# Edits to a minibinder against an archaeal adenylate kinase

Target adenylate kinase: MGTIIVTGVPGVGKTTVVERAAEELGLEVVVYGTEMLEVAKKRGLVDHRDEMRHLDTETQREIQTAAAESIAAKGRVIVDTHGFIQTPEGYLPGIPKWVAERIEPETVVLVEADPEAIAARRADDETRERDEEAADEIDEHQGFNRHAASAVATLTGATVAVVENADGQVDEAVADFVNTVE

Starting 70-residue minibinder: SSKERKEYLKIVMKIIKDFYKENGIKMSEEDFLNLKDDAADLVDEFFFLGKSLKELIEEVFKLLERFKKR

The site ran from the target's phosphate-binding loop, around Pro10 to Thr16, across a pocket lined by Tyr32, Met36, His82 and Ile85, to the basic residues Arg49 and Arg53. The binder's second helix lay along it, with Asp37 and Asp41 at the loop and Phe48 in the pocket, while the first and third helices touched the edges. All structures and changes in binding came from computation, and none was measured.

## S2N/R5F

S2N/R5F ranked higher than the starting design and was carried forward. Near the binder's N terminus, Asn2 brushed target Val29 and Val31 as well as Thr34. In helix 1, Phe5 replaced arginine against target Val31, plausibly a better match for that nonpolar side chain, although neither edit was tested alone.

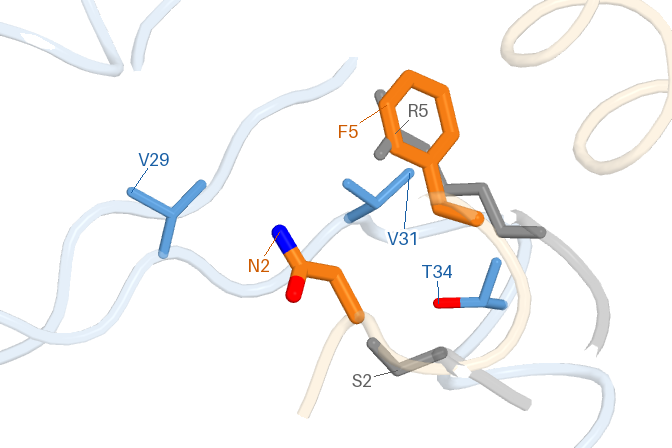
S2N and R5F beside target Val29, Val31 and Thr34, with old side chains gray, new ones orange and target residues blue. Throughout, dashed lines are the polar contacts of just the one model drawn; the text follows the consensus of the predictions, so the two can differ.

## D44Q/K51Q

D44Q/K51Q ranked level with the best design so far and was not kept. In helix 2, Gln44 traded contact with target His82 for hydrogen bonds to Lys14 and Asp80, removing a negative charge beside the latter. Binder loop residue 51 kept its backbone hydrogen bond to target Arg49, but binder Phe46 lost its own, perhaps offsetting any benefit.

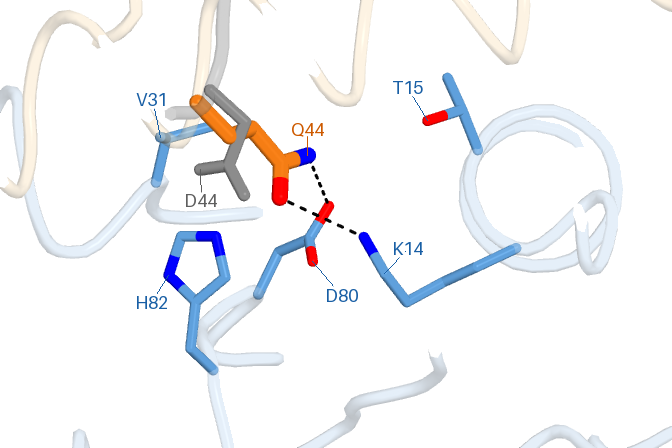
D44Q among target Lys14, Asp80 and His82.

## D41M/F48V

D41M/F48V was predicted to impair binding severely. Binder Asp41 had hydrogen-bonded to the backbone of target Gly11, and binder Phe48 had occupied the pocket. The mutant could not be placed reliably, so the loss of a polar anchor and of pocket filling is only an inferred cause.

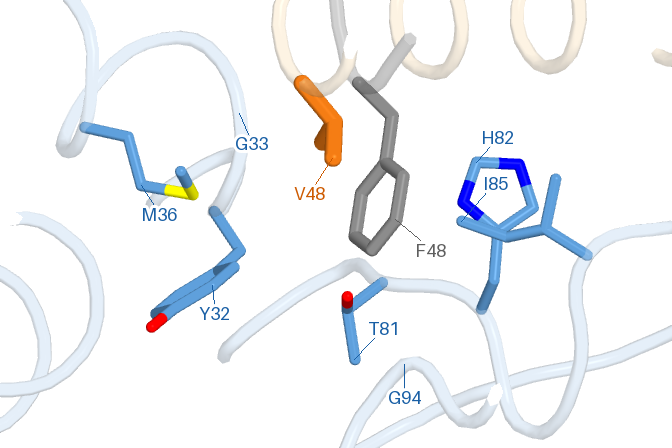
F48V with target Tyr32, Met36, His82 and Ile85.

## S1N/D37L/E55I

S1N/D37L/E55I ranked far lower, and its binding position was uncertain. Binder Ser1 had only grazed the target, whereas Asp37 had hydrogen-bonded to target Thr16 and Glu55 had formed a salt bridge with target Arg53. Leucine and isoleucine can make neither interaction, which may explain the drop.

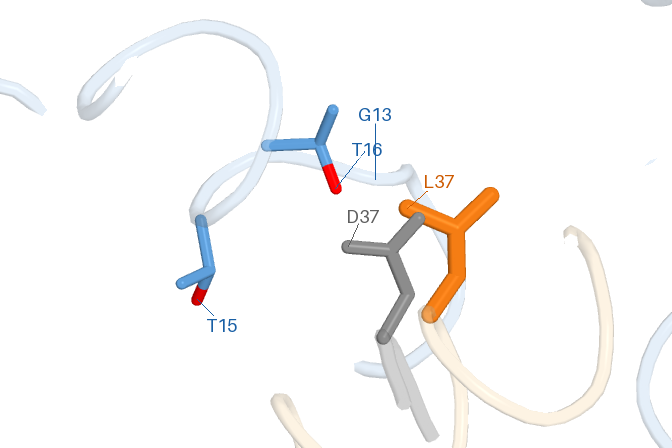
D37L near target Gly13, Thr15 and Thr16.

## F47M/L49F/F67W

The F47M/L49F/F67W mutant ranked far below the best design so far. Binder Phe47 had rested against target Gly33, Thr34 and Leu37, and binder Leu49 against target Ile85, while Phe67 in helix 3 had no consistent partner. No dependable complex emerged, leaving the cause unresolved.

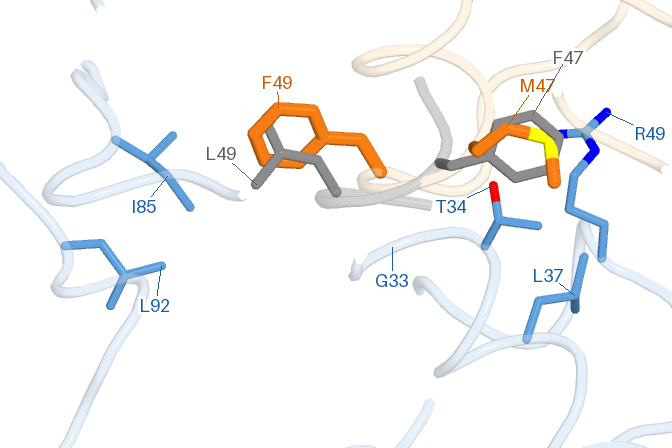
F47M and L49F with target Gly33, Thr34, Leu37 and Ile85.

## D37N/F46Y

With D37N/F46Y, predicted binding was greatly impaired. Binder Asn37 preserved the aspartate's contacts with target Gly13 and Thr16. Binder Tyr46, however, lost the packing and backbone hydrogen bond that phenylalanine had made with target Arg49, and other contacts to that arginine rearranged. This suggested a disturbance around position 46, without isolating it.

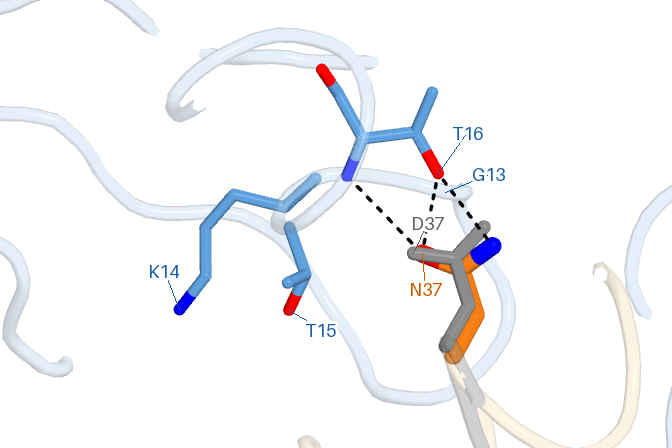
D37N beside target Gly13, Lys14, Thr15 and Thr16.

## F48Q/R66N

F48Q/R66N ranked much lower and yielded no trustworthy placement. Polar glutamine replaced the binder's aromatic ring in a largely nonpolar pocket, and the short Asn66 replaced a helix 3 arginine that had reached target Ala123 and Asp124. Either loss of packing could have contributed.

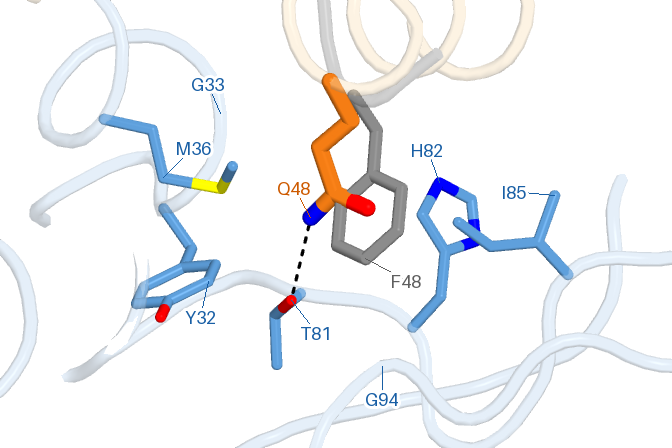
F48Q with target Tyr32, Met36, His82 and Ile85.

## N2S/F5R/D38F

N2S/F5R/D38F, which restored the original residues 2 and 5, ranked lower. In helix 2, Phe38 covered target Pro10, Gly11 and Arg122, where aspartate had scarcely reached Gly11. The binder's contacts with target Glu19 and His82 that had appeared with S2N/R5F vanished, so the reversions may have outweighed the new packing.

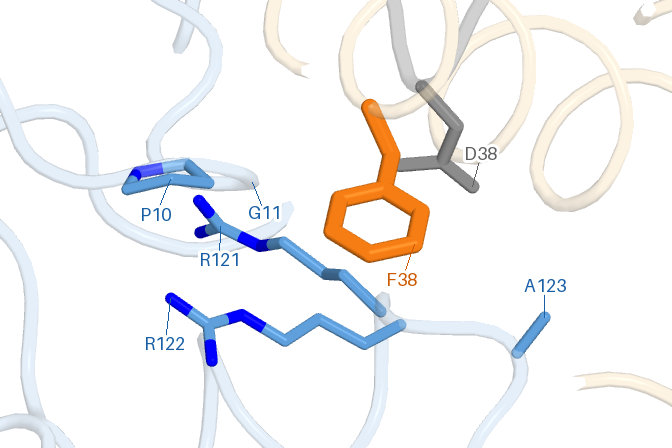
D38F near target Pro10, Gly11 and Arg122.

## D38L/R66E

D38L/R66E was predicted to impair binding. Binder Leu38 gained packing against target Arg122, but Glu66 gave up the arginine's contacts with target Ala123 and Asp124. A negative side chain probably suited this acidic target loop poorly.

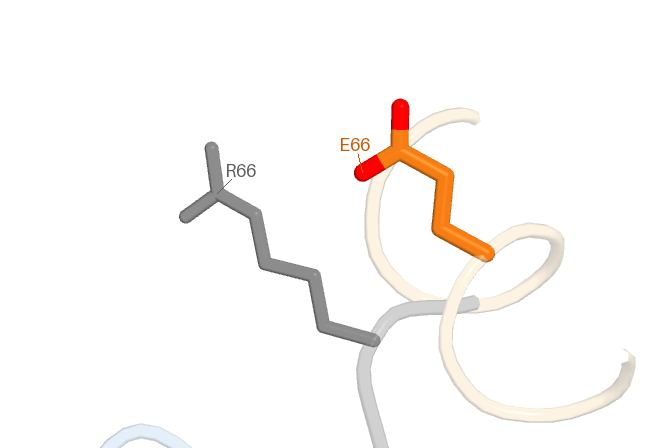
R66E, with the old binder superimposed on the new pose and no target residue near enough to draw.

## D38Y/F47I

D38Y/F47I ranked higher and became the best design so far. Binder Tyr38 lay against target Pro10, Gly11 and Arg122, as phenylalanine had, now with Asn2 and Phe5 in place. The smaller Ile47 kept contact with target Leu37 but left Gly33 and Thr34. Ring packing across the two target loops was a plausible source of the gain, though the edits were not separated.

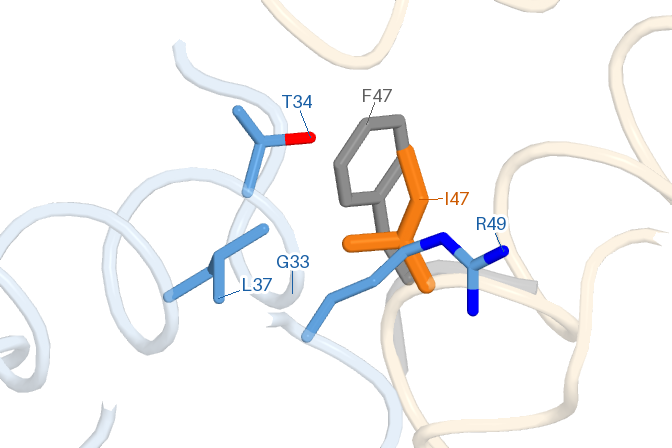
F47I beside target Gly33, Thr34, Leu37 and Arg49.

## D44Q/F67I

D44Q/F67I was predicted to improve binding, and both edits were retained. Binder Gln44 again hydrogen-bonded to target Lys14 and Asp80, relieving a like-charge pairing, and this time also packed against target Val31. Binder Ile67 lost most of the phenylalanine's contact with target Arg122 and Ala123. Because D44Q/K51Q had been neutral, any benefit from glutamine appeared to depend on the accompanying residues.

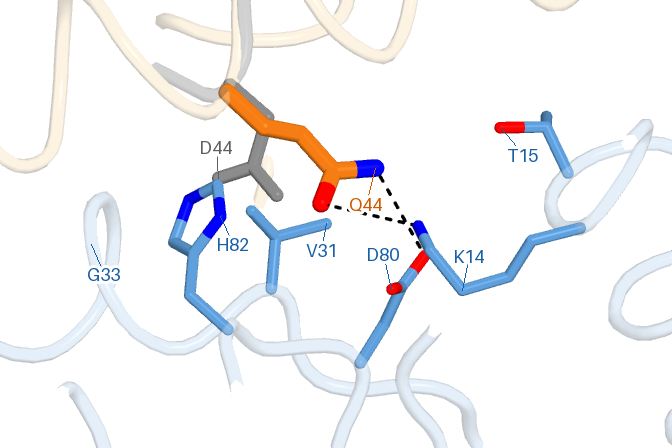
D44Q with target Lys14, Val31, Asp80 and His82.

## Y38Q/E45I

Y38Q/E45I ranked far lower. Binder Gln38 exchanged the ring's packing for a hydrogen bond to the backbone of target Arg121, while binder residue 45 shifted from target Ile85 to His82. A salt bridge between binder Asp41 and target Lys14 also disappeared, suggesting a loosened hold on the phosphate-binding loop.

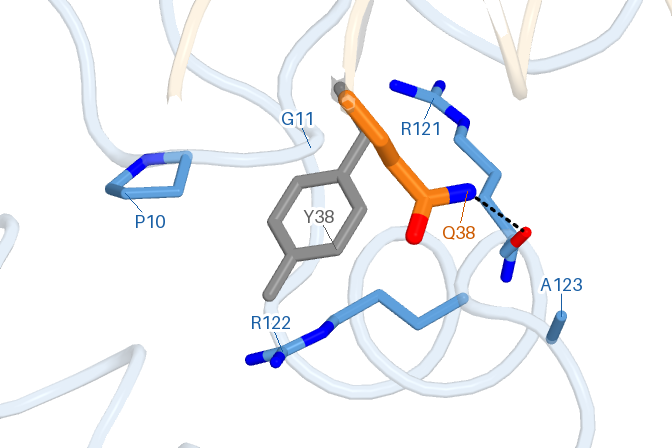
Y38Q near target Pro10, Gly11, Arg121 and Arg122.

## N34D/Y38Q/S52E

A lower rank followed N34D/Y38Q/S52E. Binder Gln38 made the same exchange as before, and Asp34 in helix 2 largely lost the asparagine's packing against target Arg121. In the binder's loop, Glu52 only skimmed target Arg49 and Arg53, forming no salt bridge. Both Y38Q mutants were thus consistent with a preference for a ring at position 38.

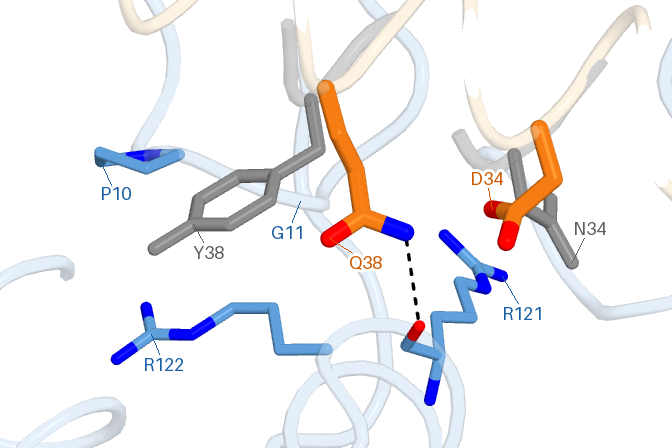
N34D and Y38Q with target Pro10, Gly11, Arg121 and Arg122.

## Y8D/L33Y/D37N

Y8D/L33Y/D37N ranked above the best design so far and replaced it. In helix 1, Asp8 formed a salt bridge with target Arg49 in place of tyrosine's hydrogen bond and packing. In helix 2, where Leu33 had lacked a stable contact, Tyr33 met target Thr16 and Val170 and hydrogen-bonded to Asn165. Binder Asn37 added a hydrogen bond to the backbone of target Thr15. Any of these could have helped, and the tolerance of Asn37 here cast further suspicion on the earlier F46Y.

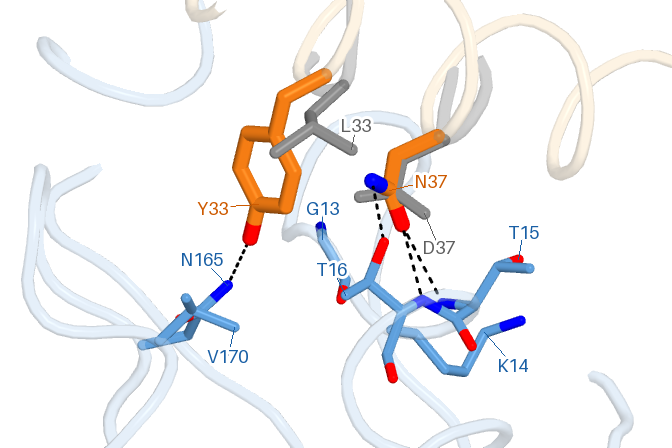
L33Y and D37N beside target Thr15, Thr16, Asn165 and Val170.

## Y33D/I67R

Y33D/I67R left predicted binding about the same and was not adopted. Binder Asp33 lost the tyrosine's contacts, while Arg67 hydrogen-bonded to the backbone of target Arg122 and packed against Ala123, contacts that binder Arg66 gave up. Either gains and losses balanced, or Tyr33 mattered less than its contacts implied.

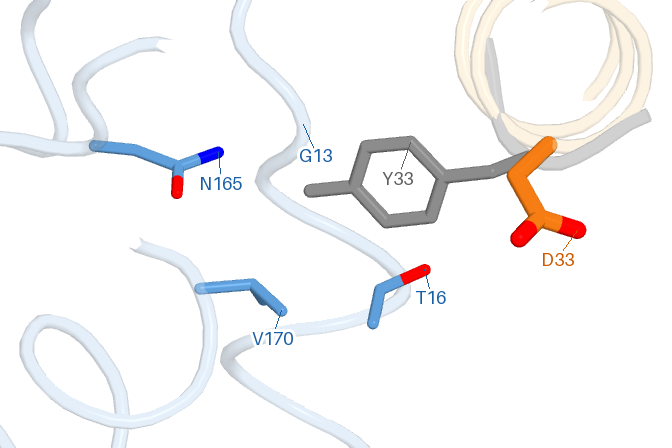
Y33D with target Thr16, Asn165 and Val170.

## D8E/F48D

D8E/F48D was predicted to impair binding sharply. Binder Glu8 maintained the salt bridge with target Arg49. Binder Asp48 made hydrogen bonds to target His82 and the Gly33 backbone but no longer reached Tyr32, Met36, Ile85 or Gly94. A small, charged group in this pocket was the likelier cause, since burying a carboxylate strips it of water.

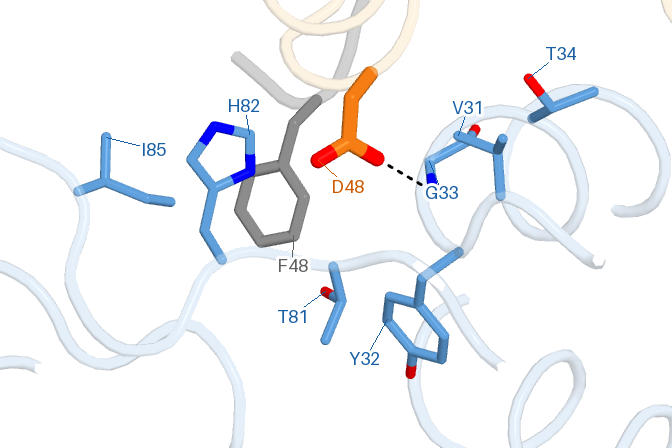
F48D among target Val31, Gly33, His82 and Ile85.

## Y38E/F48L

The Y38E/F48L mutant ranked lower. Binder Leu48 still touched target Gly33, His82 and Ile85 but fell short of Tyr32, Met36 and Gly94. Binder Glu38 replaced ring packing with a hydrogen bond to the backbone of target Ala123, bringing its charge near Asp124. Incomplete pocket filling and repulsion may both have contributed.

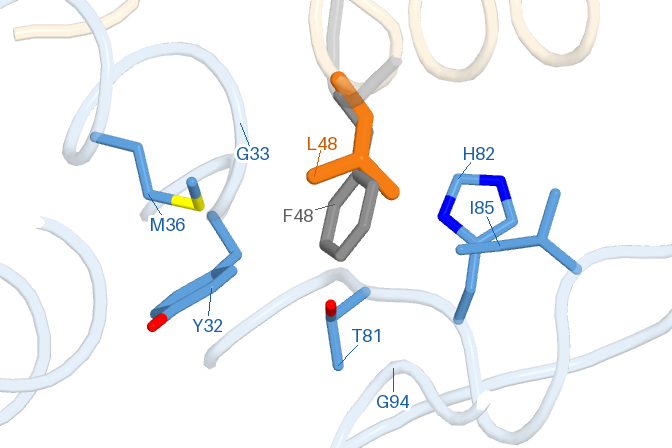
F48L with target Tyr32, Met36, His82 and Ile85.

## D41T/I67Y

D41T/I67Y impaired predicted binding. Binder Thr41 stayed against target Pro10 but lost the hydrogen bond to the Gly11 backbone and the salt bridge with Lys14. Binder Tyr67 gained contacts along target Arg121 to Ala123, apparently too little to compensate. A carboxylate probably suited this loop because it resembles phosphate in charge.

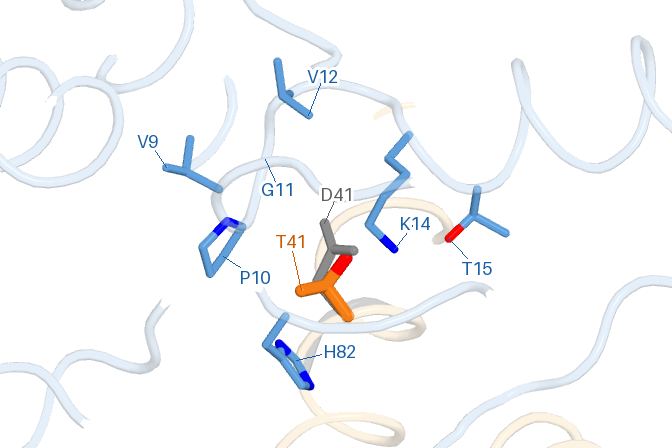
D41T beside target Pro10, Gly11 and Lys14.

## S2N/R5F/Y8D/L33Y/D37N/D38Y/D44Q/F47I/F67I

The best design overall combined these edits. It ranked far higher than the start, and its interface was predicted with confidence.

Final sequence: SNKEFKEDLKIVMKIIKDFYKENGIKMSEEDFYNLKNYAADLVQEFIFLGKSLKELIEEVFKLLERIKKR

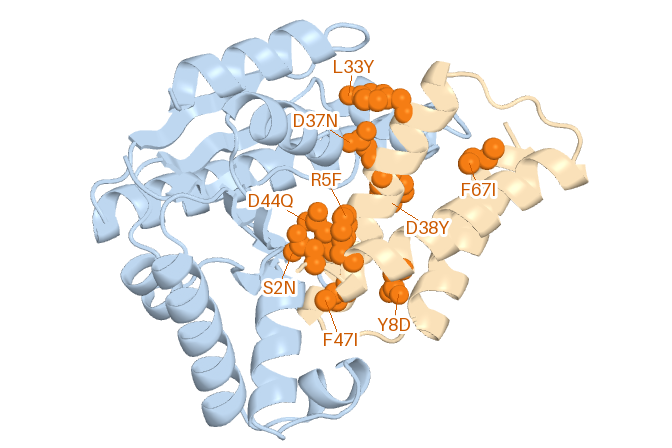
The final complex, with the target pale blue, the binder pale orange and side chains that differ from the start as orange spheres.

## What the target wants from a binder

The predictions favored an interface carried by helix 2, with phenylalanine at binder position 48 filling the pocket and tyrosine at 38 covering target Pro10, Gly11 and Arg122. Around the phosphate-binding loop they favored polar binder residues: aspartate at 41 for target Gly11 and Lys14, asparagine or aspartate at 37 for target Thr16, and, depending on context, glutamine at 44 for target Lys14 and Asp80.

At the edges, the preferred design placed Phe5 on target Val31, Asp8 and Glu55 opposite target Arg49 and Arg53, and Arg66 by target Asp124. Binder positions 33 and 67 appeared more permissive, and 47 accepted isoleucine.

Because every mutant combined edits, these preferences remain inferences. The predictions argued against tyrosine at binder position 46, an acid at 66, replacing Asp41 or Tyr38, and above all a small or polar side chain at 48.